# Side-chain swaps in a minibinder against L-2-amino-thiazoline-4-carboxylic acid hydrolase

The target was L-2-amino-thiazoline-4-carboxylic acid hydrolase, an enzyme from Bacillota. Its site combined a largely hydrophobic N-terminal helix, the loop after it, and two further helical stretches bearing several lysines.

Target sequence: MLLKIIQFYMPEFIKKKKLNELFRLTADAFQSELPELQGFSFAACLTKYALFTKEQAERYVQSGCPLEEVKHRLYQNSWIFGQKLRKSLQIGTWEEAVTALKAIYKVIGIDFQYDRQGEIIIKQCFFSKYYSGEVCSLVSSLDEGLAAGLSGGGRLCFYQRITEGGSCCKGYFSGGL

Starting binder, 72 residues long: MSIAEAREEIAILKTQANGYMAKIFDVDDKLDEDPDNEDLIEEERQLMMKLKVKAKRLNAVSFELARKLANQ

Backbone model:
Amino acid sequence: MLLKIIQFYMPEFIKKKKLNELFRLTADAFQSELPELQGFSFAACLTKYALFTKEQAERYVQSGCPLEEVKHRLYQNSWIFGQKLRKSLQIGTWEEAVTALKAIYKVIGIDFQYDRQGEIIIKQCFFSKYYSGEVCSLVSSLDEGLAAGLSGGGRLCFYQRITEGGSCCKGYFSGGL
Amino acid sequence: MSIAEAREEIAILKTQANGYMAKIFDVDDKLDEDPDNEDLIEEERQLMMKLKVKAKRLNAVSFELARKLANQ
Repeated sequence: MLLKIIQFYMPEFIKKKKLNELFRLTADAFQSELPELQGFSFAACLTKYALFTKEQAERYVQSGCPLEEVKHRLYQNSWIFGQKLRKSLQIGTWEEAVTALKAIYKVIGIDFQYDRQGEIIIKQCFFSKYYSGEVCSLVSSLDEGLAAGLSGGGRLCFYQRITEGGSCCKGYFSGGL
Repeated sequence: MSIAEAREEIAILKTQANGYMAKIFDVDDKLDEDPDNEDLIEEERQLMMKLKVKAKRLNAVSFELARKLANQ
């Protein structure tokens, strides 16, 4: 099964392909133009992604407009992305969905830890050095949609964030497969 | 097998696994637009089987190499 293979071997071209897909759906949700991604390394594209999401989220937060519509688009687009990954990785159990989410987060610099009671702990997050708490809260709609699509309806919720002064991010992930 | 032989086999296996992974994701992209295409479904299944063989060997040889290096 492909999930077992990517846990110990994921080549850079696959990481870049999937990041580019994520970047496109994110730009679409923010109703923004995608910056040039061709010719850049994965690490460079990830930094571009963090700066792009920071900038676009700040634009929406500072606009004063209700954020419900952009949150919904972020959630819905990432739900579709998560469903595609669930099929590609042949995820059929809750444990496989958690393993996949952990592997995805590791690729983008997030040390996602999960216990058997459904608790989530993130001690290091690549995006925390770019995001304010307000930006992180808005962009979390992507995380929620991705997790739900990947797990067939599971709910990822955070109640403590590094970007809001926490020593770590804390949340829960449950209710799917 | 020697350390040199293990390193050479690992390089070959990585090249083969990368080739299969690239083909699998190309098939996935096509299946997104034509999900009931039985030829594509079968092609992906065969590619996954070939990838599994190479990945299993890659893991085994990598473990053997790590053990040999620890004993140097």

The binder presented two helices. Helix 1 ran from target Tyr9, Pro11 and Phe13 toward target Lys17, Lys84 and Ser88, while helix 2 lay along target Met1, Leu2, Ile5 and Phe8. Each mutant was made from, and compared with, the best design so far, called the reference. All structures were predicted, and every effect reflects a computed score for the interface, not a measurement.

## The hydrophobic center and its rim

The first mutant combined Lys14Thr and Phe25Trp in binder helix 1, and it ranked worse than the starting design. Lys14 had rested against target Tyr9, and Phe25 had sat among target Leu2, Ile14, Lys17 and Lys18. The mutant could not be placed reliably on the target, so there were no new contacts to interpret, and the pair alone could not show which swap was responsible.

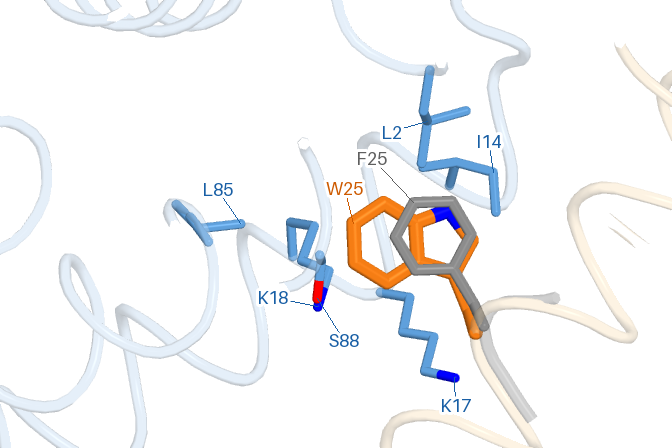
The Phe25Trp swap, with the old side chain in gray, the new one in orange, and target Leu2, Ile14, Lys17, Lys18, Leu85 and Ser88 in blue. Here and below, any dashes link polar atoms that lie close in one sampled model; the text follows the consensus of the predictions, so the two can differ.

With Met21Phe, also in helix 1, predicted affinity rose. The methionine had reached only Tyr9 and Pro11 in the target's loop. Phenylalanine kept both and added target Leu2, Ile5, Ile6 and Ile14. A broad, rigid ring probably filled this hydrophobic patch more fully than a slim, flexible chain could. The mutant became the reference.

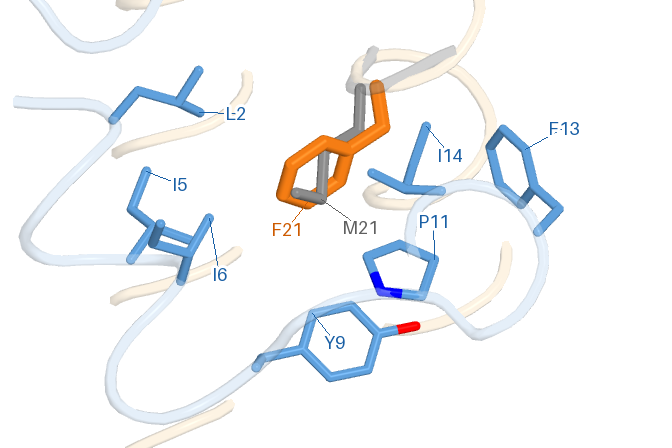
Met21Phe among target Leu2, Ile5, Ile6, Tyr9, Pro11, Phe13 and Ile14.

Asn59Lys, in binder helix 2, was superior by the score. Both side chains lay against target Phe8, so the contacts did not explain the difference. Lysine's longer hydrocarbon stem and positive tip can both suit an aromatic ring, which may have helped here. The swap was carried forward with Phe21.

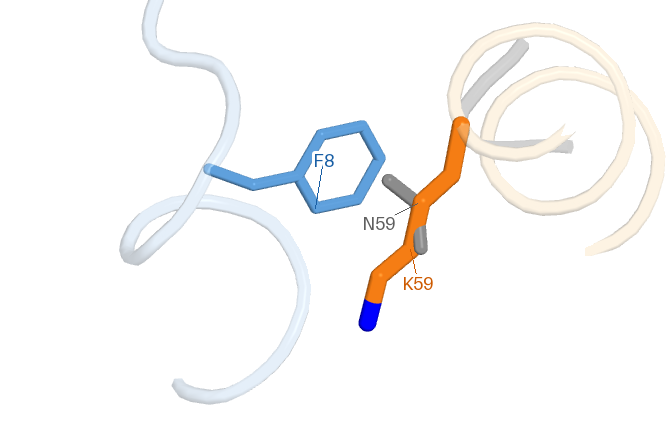
Asn59Lys beside target Phe8.

Phe25Trp, made this time on its own, ranked far worse than the reference. Tryptophan retained the phenylalanine's contacts with target Leu2, Ile14 and Lys18 and extended to target Ser88, while binder Met48 picked up target Met1. The double ring may have been too bulky to sit comfortably where the single ring had fitted. Touching more of the target did not amount to fitting it better.

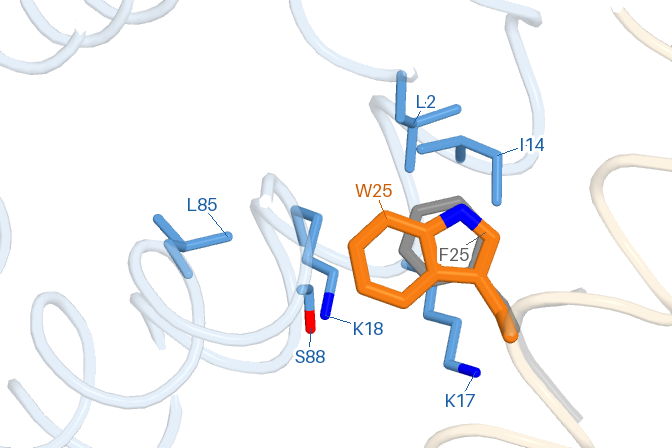
Phe25Trp with target Leu2, Ile14, Lys17, Lys18, Leu85 and Ser88.

The next mutant paired Phe21Tyr in helix 1 with Lys52Ala in helix 2, and it was expected to enhance affinity. Tyrosine preserved all the ring's hydrophobic contacts and added a hydrogen bond to the backbone of target Tyr9, a residue that binder Ala17 now met as well. Binder position 52 only grazed target Ile5, whether as lysine or alanine.

Loops often leave backbone groups free to pair with a hydroxyl, so the new bond was a plausible source of the gain. Neither swap was made alone, however, and the credit could not be divided. Both entered the reference.

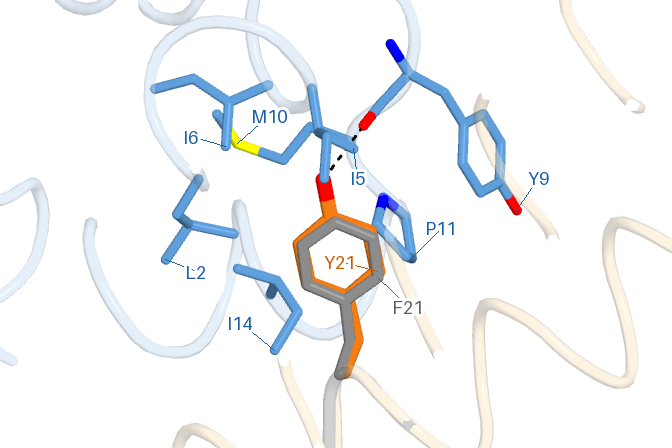
Phe21Tyr surrounded by target Leu2, Ile5, Ile6, Tyr9, Met10, Pro11 and Ile14.

Predicted affinity fell with Phe25Ser in helix 1. The ring had lain against target Leu2, Ile14, Lys17 and Lys18, whereas serine formed side-chain and backbone hydrogen bonds with Lys17. The surroundings shifted too. Binder Tyr21 exchanged target Leu2 and Ile5 for Met10, binder Asp28 traded its hydrogen bond to target Ser88 for a salt bridge with target Lys18, and binder Glu44 came against that serine. The new polar contacts apparently did not repay the lost packing, perhaps because such groups already interact well with water.

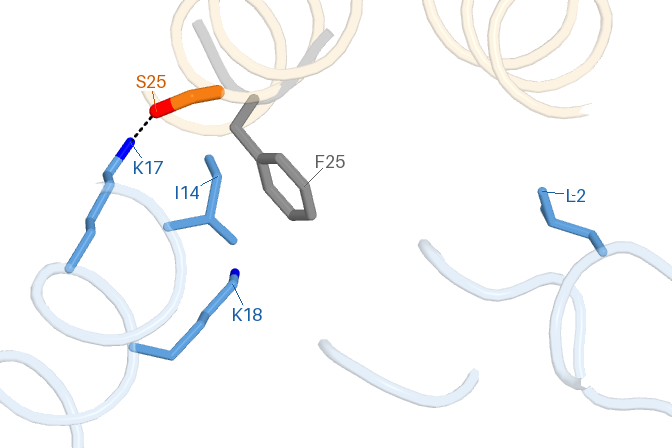
Phe25Ser facing target Leu2, Ile14, Lys17 and Lys18.

## Along the target's N-terminal helix and loop

Lys14Phe in helix 1 and Ala55Trp in helix 2 were made together, and the mutant was far inferior by the score. In the reference, Lys14 lay on target Tyr9 and Ala55 on target Ile5. No dependable arrangement of the complex emerged after the swaps. An alanine already touching the target may leave little room for tryptophan, but the change at binder position 14 could equally have contributed.

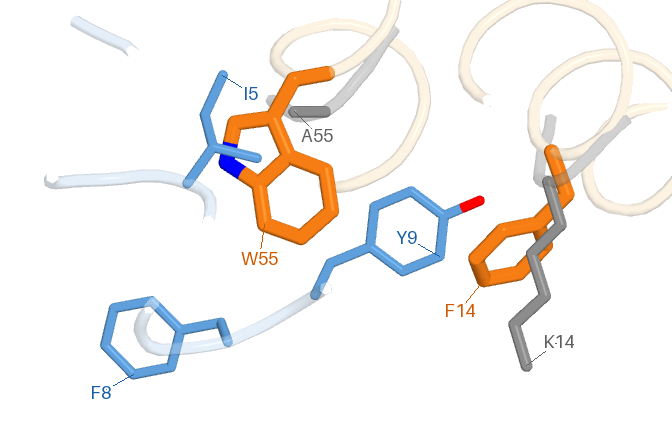
Ala55Trp and Lys14Phe with target Ile5, Phe8 and Tyr9.

Met48Val, in helix 2, ranked better. Valine touched target Leu2 just as methionine had, and binder Tyr21 lost its contacts with target Leu2 and Ile5. These changes offered no clear reason for the gain, although a short, branched side chain has less freedom to lose on binding than methionine does. Val48 joined Tyr21, Ala52 and Lys59 in the reference.

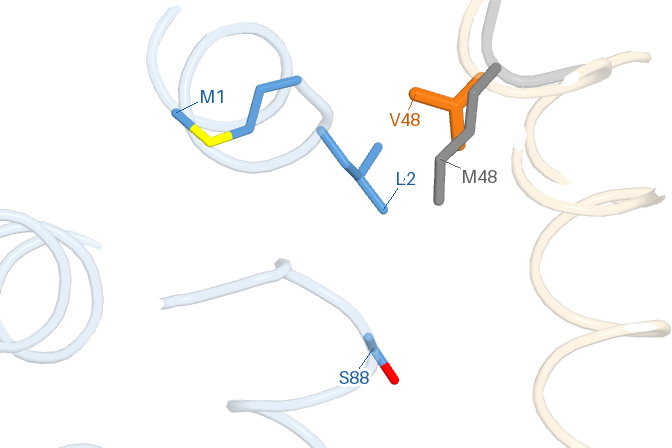
Met48Val near target Met1, Leu2 and Ser88.

Back in helix 1, Tyr21Ile was expected to reduce affinity sharply. Isoleucine still met target Tyr9, Pro11 and Ile14 and gained Phe13, but it gave up target Ile6 and the hydrogen bond to the Tyr9 backbone. Binder Ala17, Val48 and Leu58 also lost touch with target Tyr9, Leu2 and Phe8, respectively. Taken with the earlier swaps at this position, the result suggested that hydrophobicity was not enough, and that the reach and flat shape of an aromatic ring mattered.

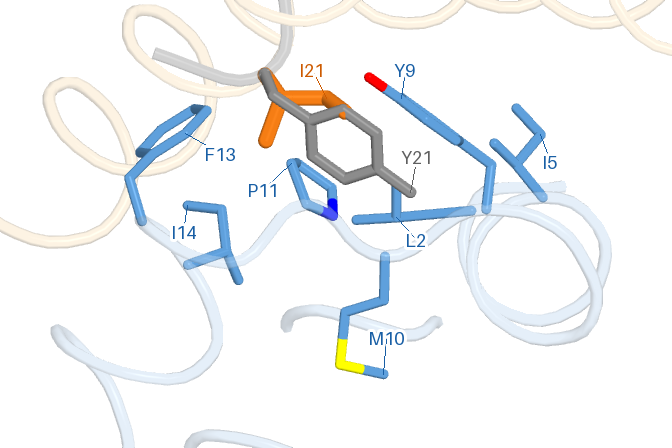
Tyr21Ile amid target Leu2, Ile5, Tyr9, Met10, Pro11, Phe13 and Ile14.

## In and beside the lysine-rich flank

Pro35Ile, in the loop between the binder's helices, left predicted affinity about the same. Proline had only brushed target Lys87, and the mutant made a backbone hydrogen bond to it. A bond at the edge of an interface competes with water and may have been worth little here. The reference kept its proline.

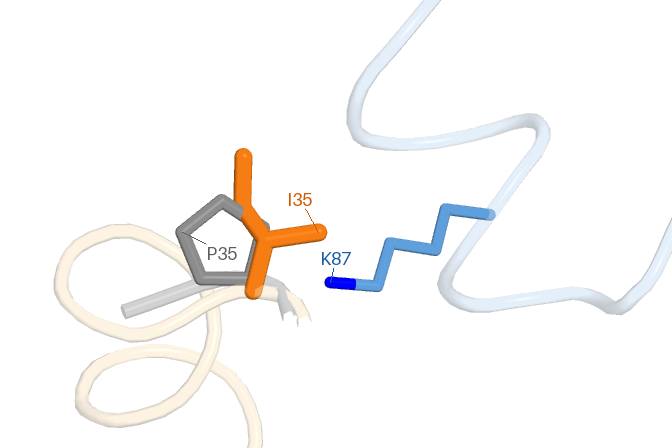
Pro35Ile next to target Lys87.

The charge reversal Asp32Arg, near the end of helix 1, was inferior by the score. Aspartate had rested against target Lys84. Arginine maintained that contact and formed a salt bridge with target Glu21, but it also brought a positive charge close to target Lys18 and Lys84. Repulsion from the lysines probably outweighed the new pairing, a reason to inspect all the neighboring charges before adding one.

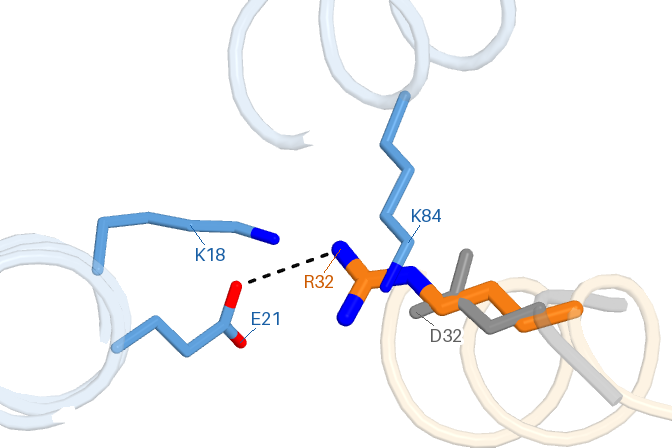
Asp32Arg among target Lys18, Glu21 and Lys84.

The helix 1 mutant Phe25Leu ranked worse. Leucine held on to target Ile14 and Lys17 and gained Phe13, but no longer reached target Leu2 or Lys18. Binder Asp28 lost its hydrogen bond to target Ser88, while binder Ala52 met target Met1. With tryptophan, serine and leucine all ranking below phenylalanine, this spot seemed to need a hydrophobic group that spanned the patch without crowding it.

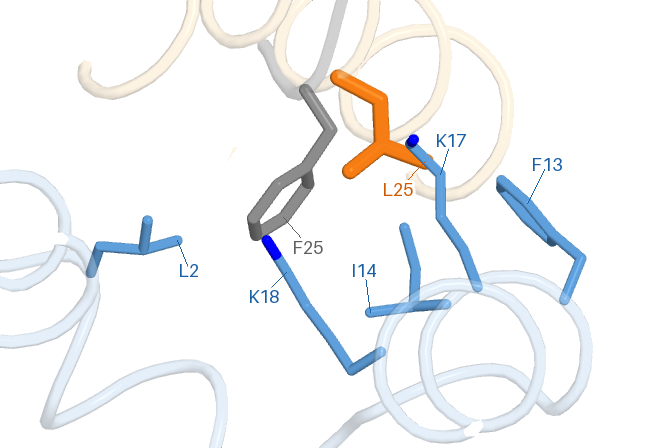
Phe25Leu with target Leu2, Phe13, Ile14, Lys17 and Lys18.

At the adjacent binder position, Ile24Trp made predicted affinity fall steeply. Isoleucine had scarcely reached target Leu2, whereas tryptophan lay against both Leu2 and Ser88 of the target. Binder Tyr21 added target Met10, and binder Ala52 added target Ile5. Those gains did not account for the outcome. One possibility was that the large ring wedged into a narrow gap and strained the fit around it.

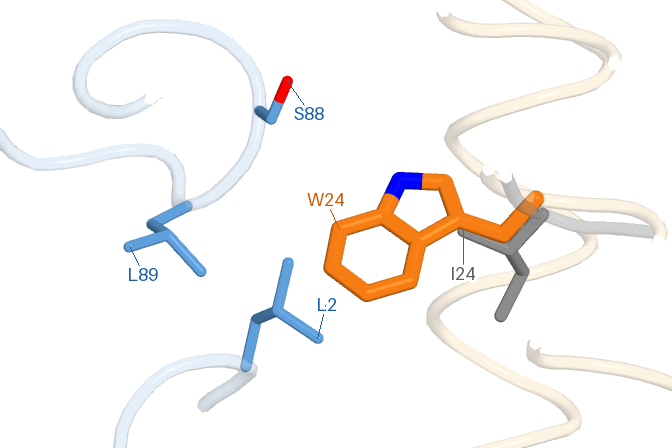
Ile24Trp beside target Leu2, Ser88 and Leu89.

## Around target Phe13

Ala22Lys and Glu33Asp, both in helix 1, together ranked about level with the reference. Lysine touched target Phe13 as alanine had, and binder position 33 made no lasting contact with either acidic side chain. The unchanged contacts were consistent with two tolerant positions, although opposing effects could have cancelled. Neither swap was retained.

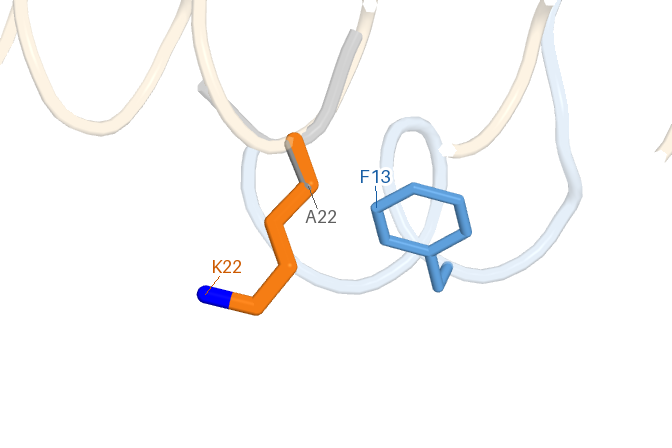
Ala22Lys opposite target Phe13.

Asn18Tyr, in the same helix, was expected to reduce affinity greatly. Asparagine had formed a hydrogen bond with target Tyr9 while nestling against target Pro11 and Phe13. Tyrosine kept only the Phe13 contact. Elsewhere, binder Tyr21 gained target Phe13 and binder Ala52 gained target Met1. The small amide probably supplied a close fit and a bonding geometry that the much longer tyrosine could not reproduce.

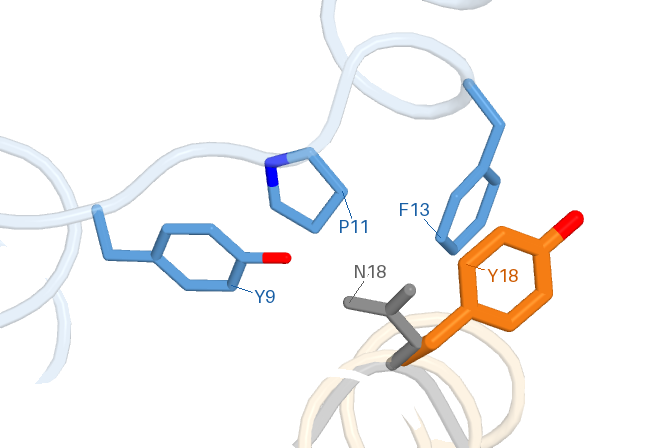
Asn18Tyr with target Tyr9, Pro11 and Phe13.

## The whole interface

The best design overall was the reference established by Met48Val. It differed from the start by Met21Tyr, Met48Val, Lys52Ala and Asn59Lys, ranked far better than the start, and had a confidently predicted interface.

Final binder sequence: MSIAEAREEIAILKTQANGYYAKIFDVDDKLDEDPDNEDLIEEERQLVMKLAVKAKRLKAVSFELARKLANQ

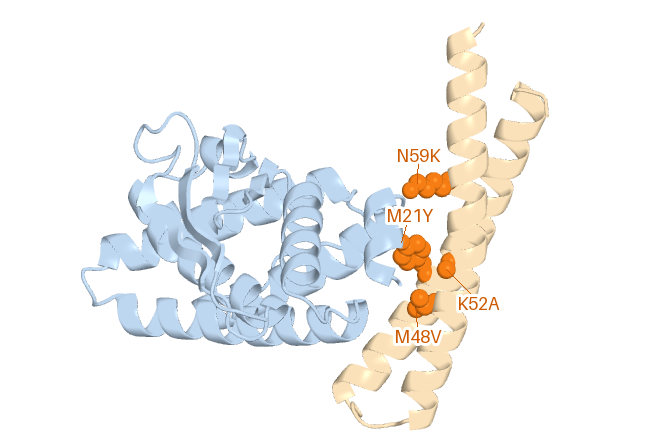
The final complex, with the target in pale blue, the binder in pale orange, and side chains that differ from the start as orange spheres.

The predictions favored an interface carried by binder positions 18, 21 and 25, on one face of helix 1. Position 18 was best served by the small, hydrogen-bonding asparagine. Position 21 called for an aromatic ring, and the best design used tyrosine, which also bonded to the target's loop backbone. Position 25 preferred phenylalanine to the larger, smaller and polar alternatives tried. On helix 2, the favored supports were a compact valine at 48 against target Leu2 and a lysine at 59 against target Phe8, with alanine acceptable at 52.

The predictions argued against tryptophan at binder positions 24 and 25, against the pair of large aromatics at 14 and 55, and against a positive charge at 32 beside the target's lysines. Across the series, they favored well-fitted rings in the hydrophobic center over extra bulk or new polar contacts at its edge.